Editing a minibinder against a bacterial globin

The starting design is a 70-residue helical minibinder that lays its second helix across a globin domain-containing protein from Pseudomonadota, with its first and third helices touching on either side. Every structure here is computed, and every binding outcome is inferred from those structures without measurement.

Target: MGNATEQHAELFNDSYERCIDNPNPPGFLQRFYKVFLSSSEEVAEKFKNTDFEKQTRVLKASLYYLMLSCNGSPEAMAHLRRIACLHSRKQLDIRPELYDLWLASLLQAAREYDPRFDQQTETAWRQVLSHGIDFMKSRY

Starting binder: MKLEEFRRIIRRTKSPYMKYIILRMAAMLVGDLGSFRRLEKKYGIEKIKELDEKIEALIKVVERRIRKLE

Modelled complex:
Amino acid sequence: MGNATEQHAELFNDSYERCIDNPNPPGFLQRFYKVFLSSSEEVAEKFKNTDFEKQTRVLKASLYYLMLSCNGSPEAMAHLRRIACLHSRKQLDIRPELYDLWLASLLQAAREYDPRFDQQTETAWRQVLSHGIDFMKSRY
Amino acid sequence: MKLEEFRRIIRRTKSPYMKYIILRMAAMLVGDLGSFRRLEKKYGIEKIKELDEKIEALIKVVERRIRKLE
Repeated sequence: MGNATEQHAELFNDSYERCIDNPNPPGFLQRFYKVFLSSSEEVAEKFKNTDFEKQTRVLKASLYYLMLSCNGSPEAMAHLRRIACLHSRKQLDIRPELYDLWLASLLQAAREYDPRFDQQTETAWRQVLSHGIDFMKSRY
Repeated sequence: MKLEEFRRIIRRTKSPYMKYIILRMAAMLVGDLGSFRRLEKKYGIEKIKELDEKIEALIKVVERRIRKLE
């Protein structure tokens, strides 16, 4: 009994779990950051002093709240509003184009780490994440 | 993640199916997927998605881990 949003959340969750469980080095989340930092000098500069152990925990939390925001959680939206303020022009200055690079890099890593990644899976990742990403972009 | 925020998210979610999905994602976030998976194996995923008492057991597993991390 899932609607389309719930079905996308389940497909996303299953794919994410397969990615996390994949033992191939360097690991799903580390591969994501490698791709993302390589995608743009601007991205690399913003992360130059980053503790990636801590940033990996931040990424996991981001995926959790983005999924919840797609499902309509007011608590997730409150979290995203706080993060959007920190990413805005006057703070971290995360230009909207950088979110496109973020998503593309995440999908590239997921393609590499989910052995069952297919078009339906990619659609689920995009549907689950785009709602919150579009909100974040809109608050720049 | 804060425990009271998590509790509000779960209370607001009416569908056992969606609660289960949220709990699985939360378990992956807090790093207690092993305990979660043991309950999944014990109860069977289809029963978990349908029954409030099985969902409550999973909620307690996730809450315990959140409390330790807070």

In the middle, binder M25 sits among target F12, N13, Y16, L63, Y64 and M67, flanked by the binder's I21, I22, M28 and L29. Around this largely hydrophobic patch, binder R12 pairs with target E75, R24 with target E17, and R37 with target E17 and D21. All edits are to the binder, and each trial is compared with the incumbent, the best design so far.

Trial 1 is I9L+R24H+R37L, and predicted binding is much worse. No reliable pose emerges. Both arginines formed salt bridges to the target's acidic E17/D21 edge, which mostly neutral histidine and nonpolar leucine are ill suited to replace, though altered packing on target L68 at position 9 may also matter.

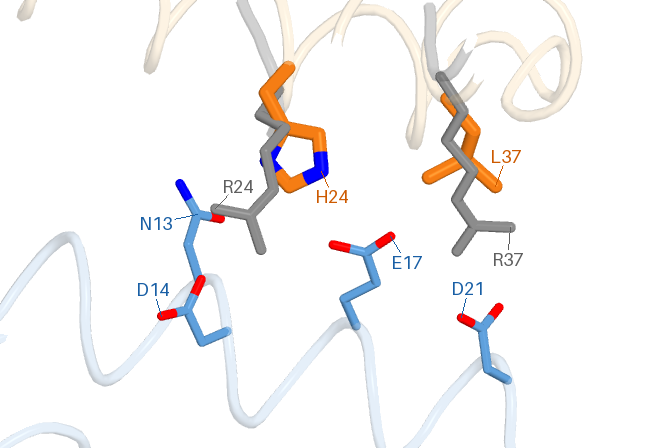
R24H and R37L laid onto the earlier pose near target N13, D14, E17 and D21, with old side chains gray, new ones orange and target residues blue. The close-ups each come from a single predicted structure, whose polar contacts are dashed; the text goes by what most predictions agree on, which may be fewer bonds.

In trial 2, R12E+M25F+M28K leaves predicted affinity about the same. Binder E12 trades the salt bridge to target E75 for hydrogen bonds to target S73 and the E75 backbone. Binder F25 keeps methionine's neighbors, while K28 only grazes target Y16 and E17. Gains and losses may cancel, and the incumbent stays.

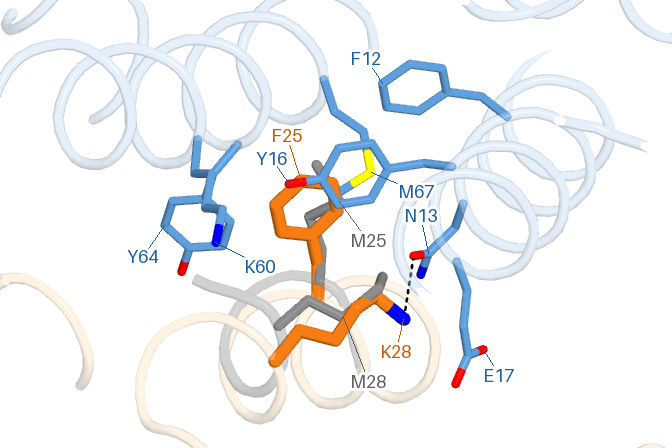
M25F and M28K with target F12, N13, Y16, E17, K60, Y64 and M67.

For trial 3, L23A+M25F, the prediction is a gain of affinity. Binder position 23 makes no steady contact either way, and F25 touches the same target residues as methionine. A rigid ring plausibly fills this aromatic-rich pocket better, but M25F is never tested alone. Both edits enter the incumbent.

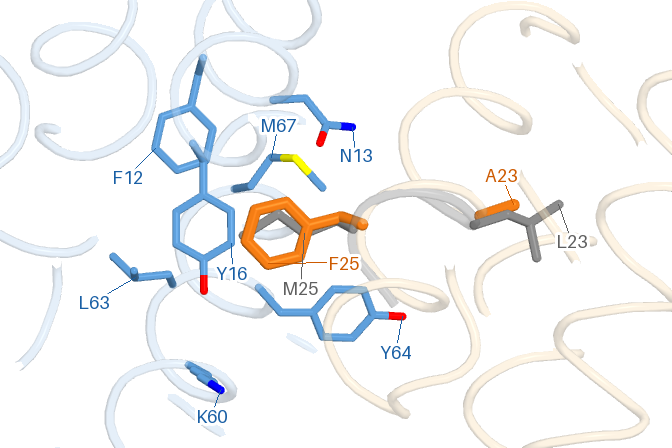
M25F and L23A with target F12, N13, Y16, K60, L63, Y64 and M67.

With E5I+I21M+R37S in trial 4, modelled binding worsens sharply. The binder adopts another pose, losing its position 5 hydrogen bond to target Y65, its position 21 packing on target A9 and E10, and its R37 salt bridges. With all three disturbed, none can be singled out.

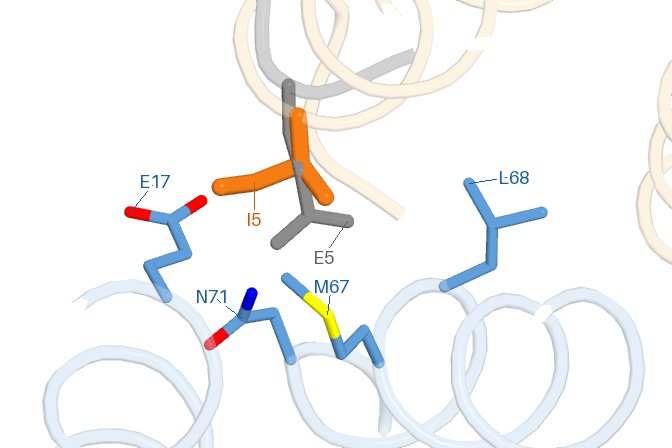
E5I near target E17, M67, L68 and N71, with the old binder laid onto the new pose.

Trial 5, K19R+L39F+K60E, boosts predicted affinity. None of these binder positions touches the target steadily before or after, so contacts do not explain the gain. An effect on the binder's own fold is possible. All three carry forward.

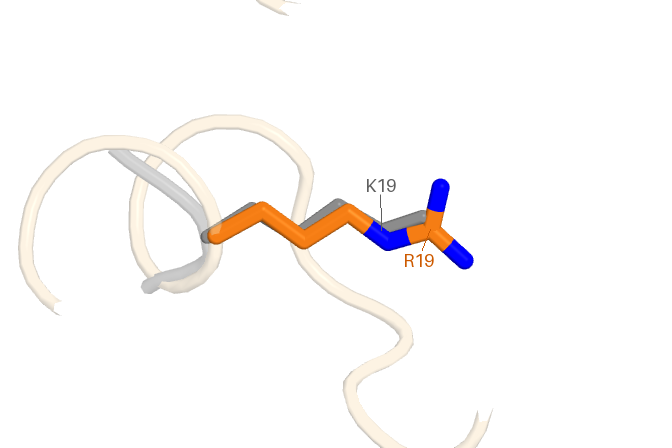
K19R, with no target residue close enough to draw.

Trial 6 tries I9G+L29M+K49M, and the computed outcome is a large loss. Glycine gives up the packing on target L68 and E75 and probably loosens the first helix. Binder M29 keeps target K60 but swaps A61 and Y64 for Y16. Binder K49 was only brushing target E10, so its removal seems a lesser suspect.

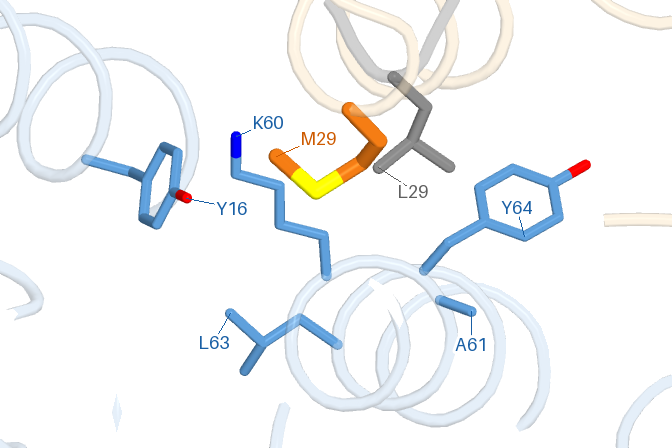
L29M with target Y16, K60, A61, L63 and Y64.

For I21V+F25Y in trial 7, predicted binding is far worse. The complex has no dependable pose. Valine shortens a side chain that rested on target A9 and E10, and tyrosine brings a hydroxyl to the largely nonpolar pocket, where it may lack room or a partner.

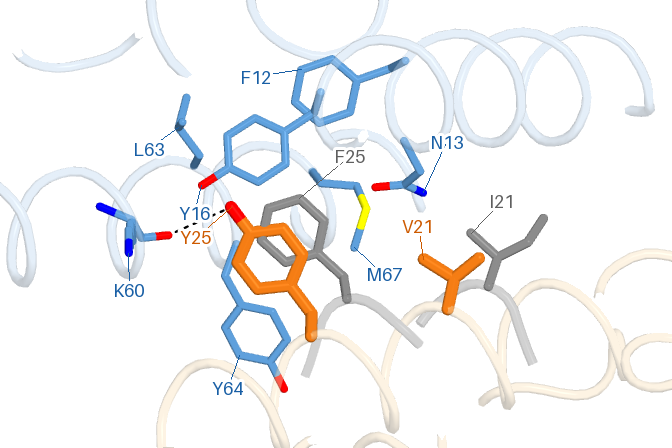
F25Y and I21V with target F12, N13, Y16, K60, L63, Y64 and M67.

In trial 8, S15R+R24Q+L33K badly compromises expected affinity. No convincing pose remains. In the incumbent, binder S15 hydrogen-bonds to target E6, while R24 and L33 meet target E17. Glutamine cannot form R24's salt bridge, and the new positive charges evidently do not compensate.

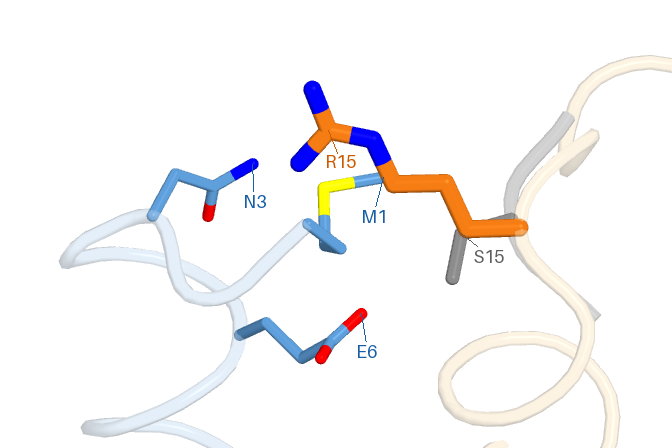
S15R laid onto the earlier pose near target M1, N3 and E6.

Trial 9, R12P+S15N+M28I, brings a large predicted loss. The binder finds no settled placement. Proline removes the R12 bridge to target E75, but trial 2 tolerated that, so helix distortion is a likelier concern. The other edits alter contacts with target E6, Y16 and E17.

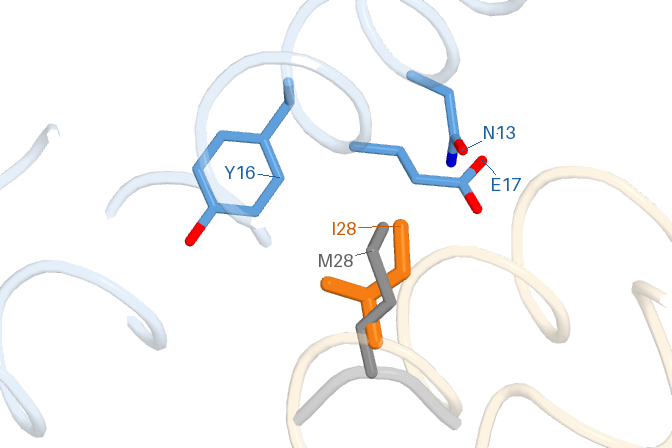
M28I with target N13, Y16 and E17.

With F6K+A26M+M28S in trial 10, modelled binding is much worse. The pose is again uncertain. Binder A26 lay against target Y64, where methionine may not fit. Serine offers little to target Y16 and E17, and replacing binder F6, which hardly reached the target, could unsettle the fold.

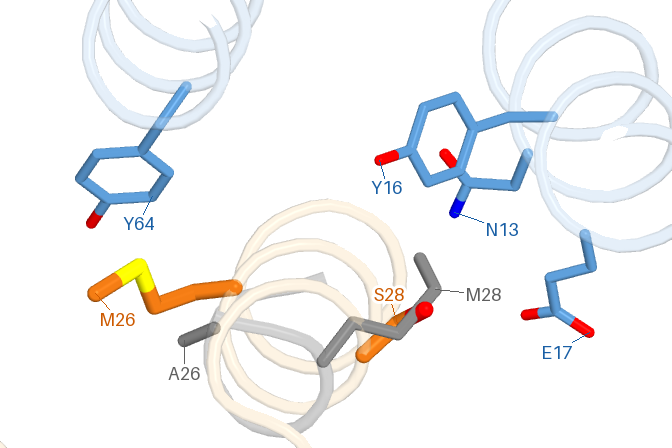
M28S and A26M with target N13, Y16, E17 and Y64.

Trial 11, R8G+R24E+L29I, cuts predicted affinity sharply. The pose changes: binder position 8 loses its salt bridge to target E75, E24 ends up against target R57, and I29 has no steady contact. Repulsion between the new glutamate and target E17 could contribute.

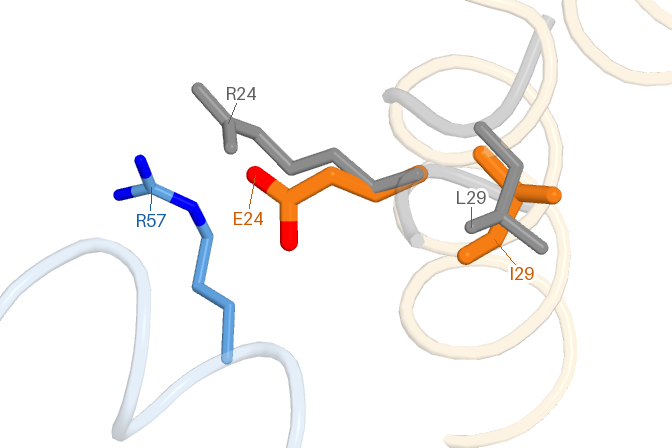
L29I and R24E near target R57, with the old binder laid onto the new pose.

For trial 12, K2S+Y17L+E50D, the computed outcome is a gain. Binder L17 still packs on target E10 but drops tyrosine's hydrogen bond to it and the contact with target E6. Binder I21 now packs on target N13 and M67, and S35 hydrogen-bonds to target D21, while R37 lets go of target E17. The smaller side chain may let the helix reseat, though the noncontacting edits at 2 and 50 could contribute. All three join the incumbent.

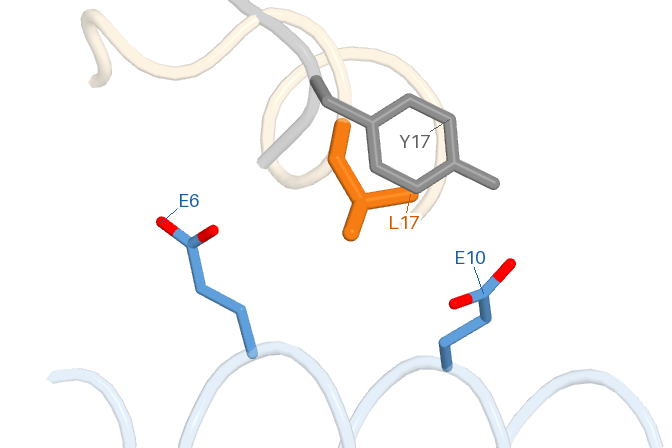
Y17L with target E6 and E10.

With M1H+R8E+L17I in trial 13, predicted binding worsens greatly. Binder H1 loses the packing on target Y64, and I17 leaves target E10. Binder E8 puts a negative charge beside target E75 where a salt bridge was, a plausible penalty.

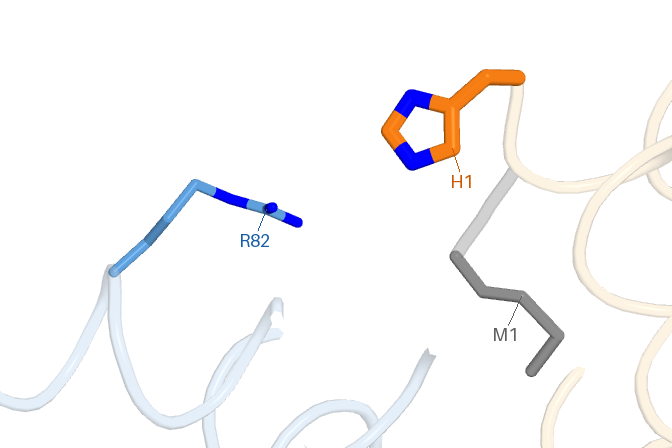
M1H near target R82, with the old binder laid onto the new pose.

In trial 14, E5R+R8K+L17H lowers expected affinity. Binder R5 keeps the hydrogen bond to target Y65 but sits near the like charge of target R82, and K8 touches target E75 without bridging to it. Binder H17 gains a hydrogen bond to target E10, apparently too little to compensate.

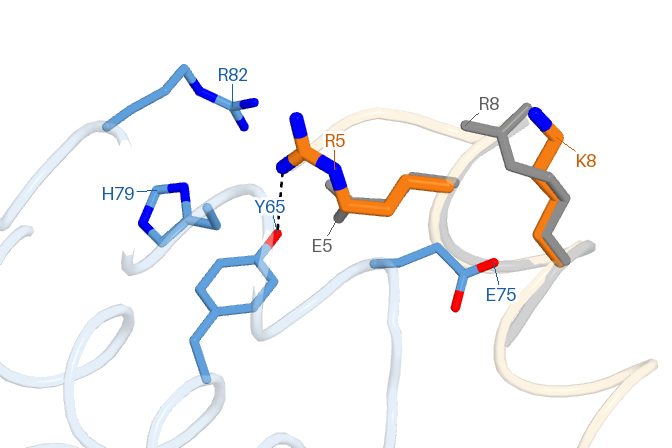
E5R and R8K with target Y65, E75, H79 and R82.

Trial 15 is M18E+I22V, with a large predicted loss. Binder M18 packed on target E6, A9 and N71. Glutamate gives up the latter two and brings its charge close to E6, probably a poor match despite a backbone hydrogen bond. The smaller V22 still reaches target L68.

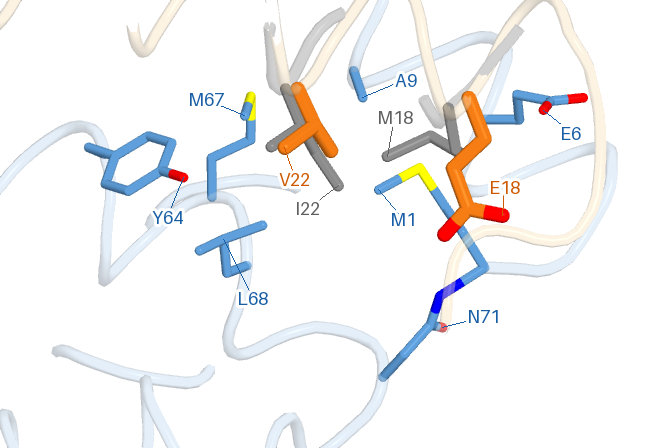
M18E and I22V with target M1, E6, A9, Y64, M67, L68 and N71.

For E5Q+L29F+R37A in trial 16, modelled binding is far worse. Binder Q5 preserves glutamate's contacts, which points toward the other edits: F29 loses target Y64, and A37 cannot bridge to target D21.

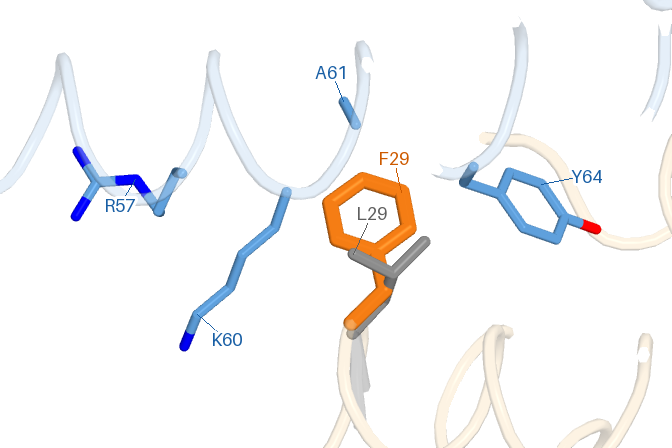
L29F with target R57, K60, A61 and Y64.

In trial 17, M18V+R24H+G34Q strongly compromises predicted affinity. Binder V18 touches target E6 but no longer A9 or N71. Binder H24 replaces the salt bridge with hydrogen bonds to target N13 and E17. Binder Q34 makes no steady contact, and the neighboring S35 loses target D21, perhaps because the loop needs glycine's flexibility.

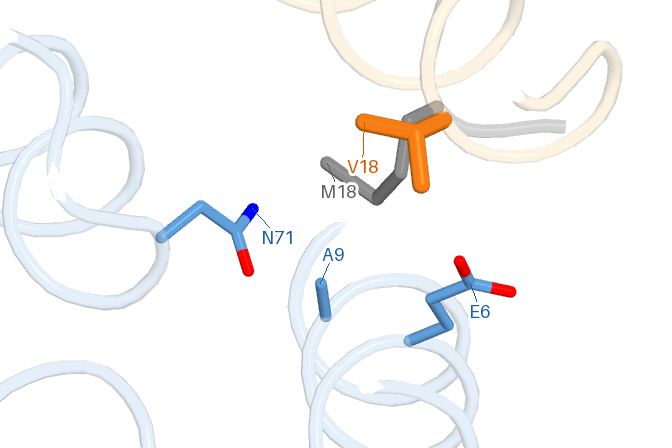
M18V with target E6, A9 and N71.

The best design is the incumbent from trial 12, carrying K2S+Y17L+K19R+L23A+M25F+L39F+E50D+K60E. Its modelled interface is confident, and it is predicted to bind far better than the start.

Final binder: MSLEEFRRIIRRTKSPLMRYIIARFAAMLVGDLGSFRRFEKKYGIEKIKDLDEKIEALIEVVERRIRKLE

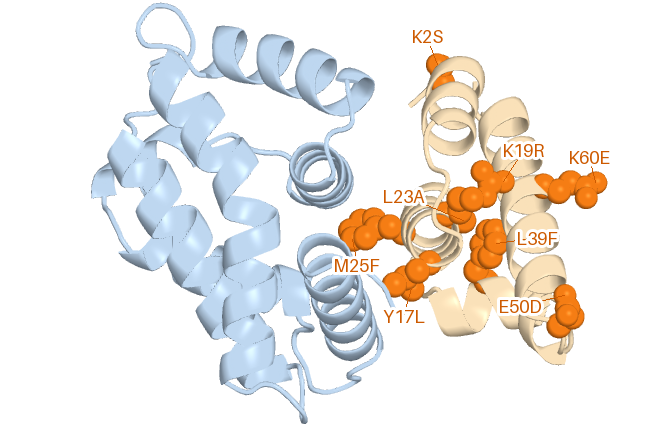
The final complex, target pale blue and binder pale orange, with side chains that differ from the start as orange spheres.

Since edits always came in groups, preferences at single positions are inferences. The predictions favor a hydrophobic center on the binder's second helix: phenylalanine at 25 among target F12, Y16, L63, Y64 and M67, with isoleucine at 21 and 22, methionine at 18, leucine at 17 and a small alanine at 26. Leucine suits 29, where every replacement loses target Y64. On the first helix, they favor I9 against target L68 and E5 hydrogen-bonding to target Y65.

Around that center, the predictions favor binder arginines facing target acids: R8 with E75, R24 with E17 and R37 with D21. Binder R12 and M28 look more negotiable, though only some replacements are tolerated. They argue against acids at 8, 18 or 24, a hydroxyl on the ring at 25, and glycine or proline in the first helix.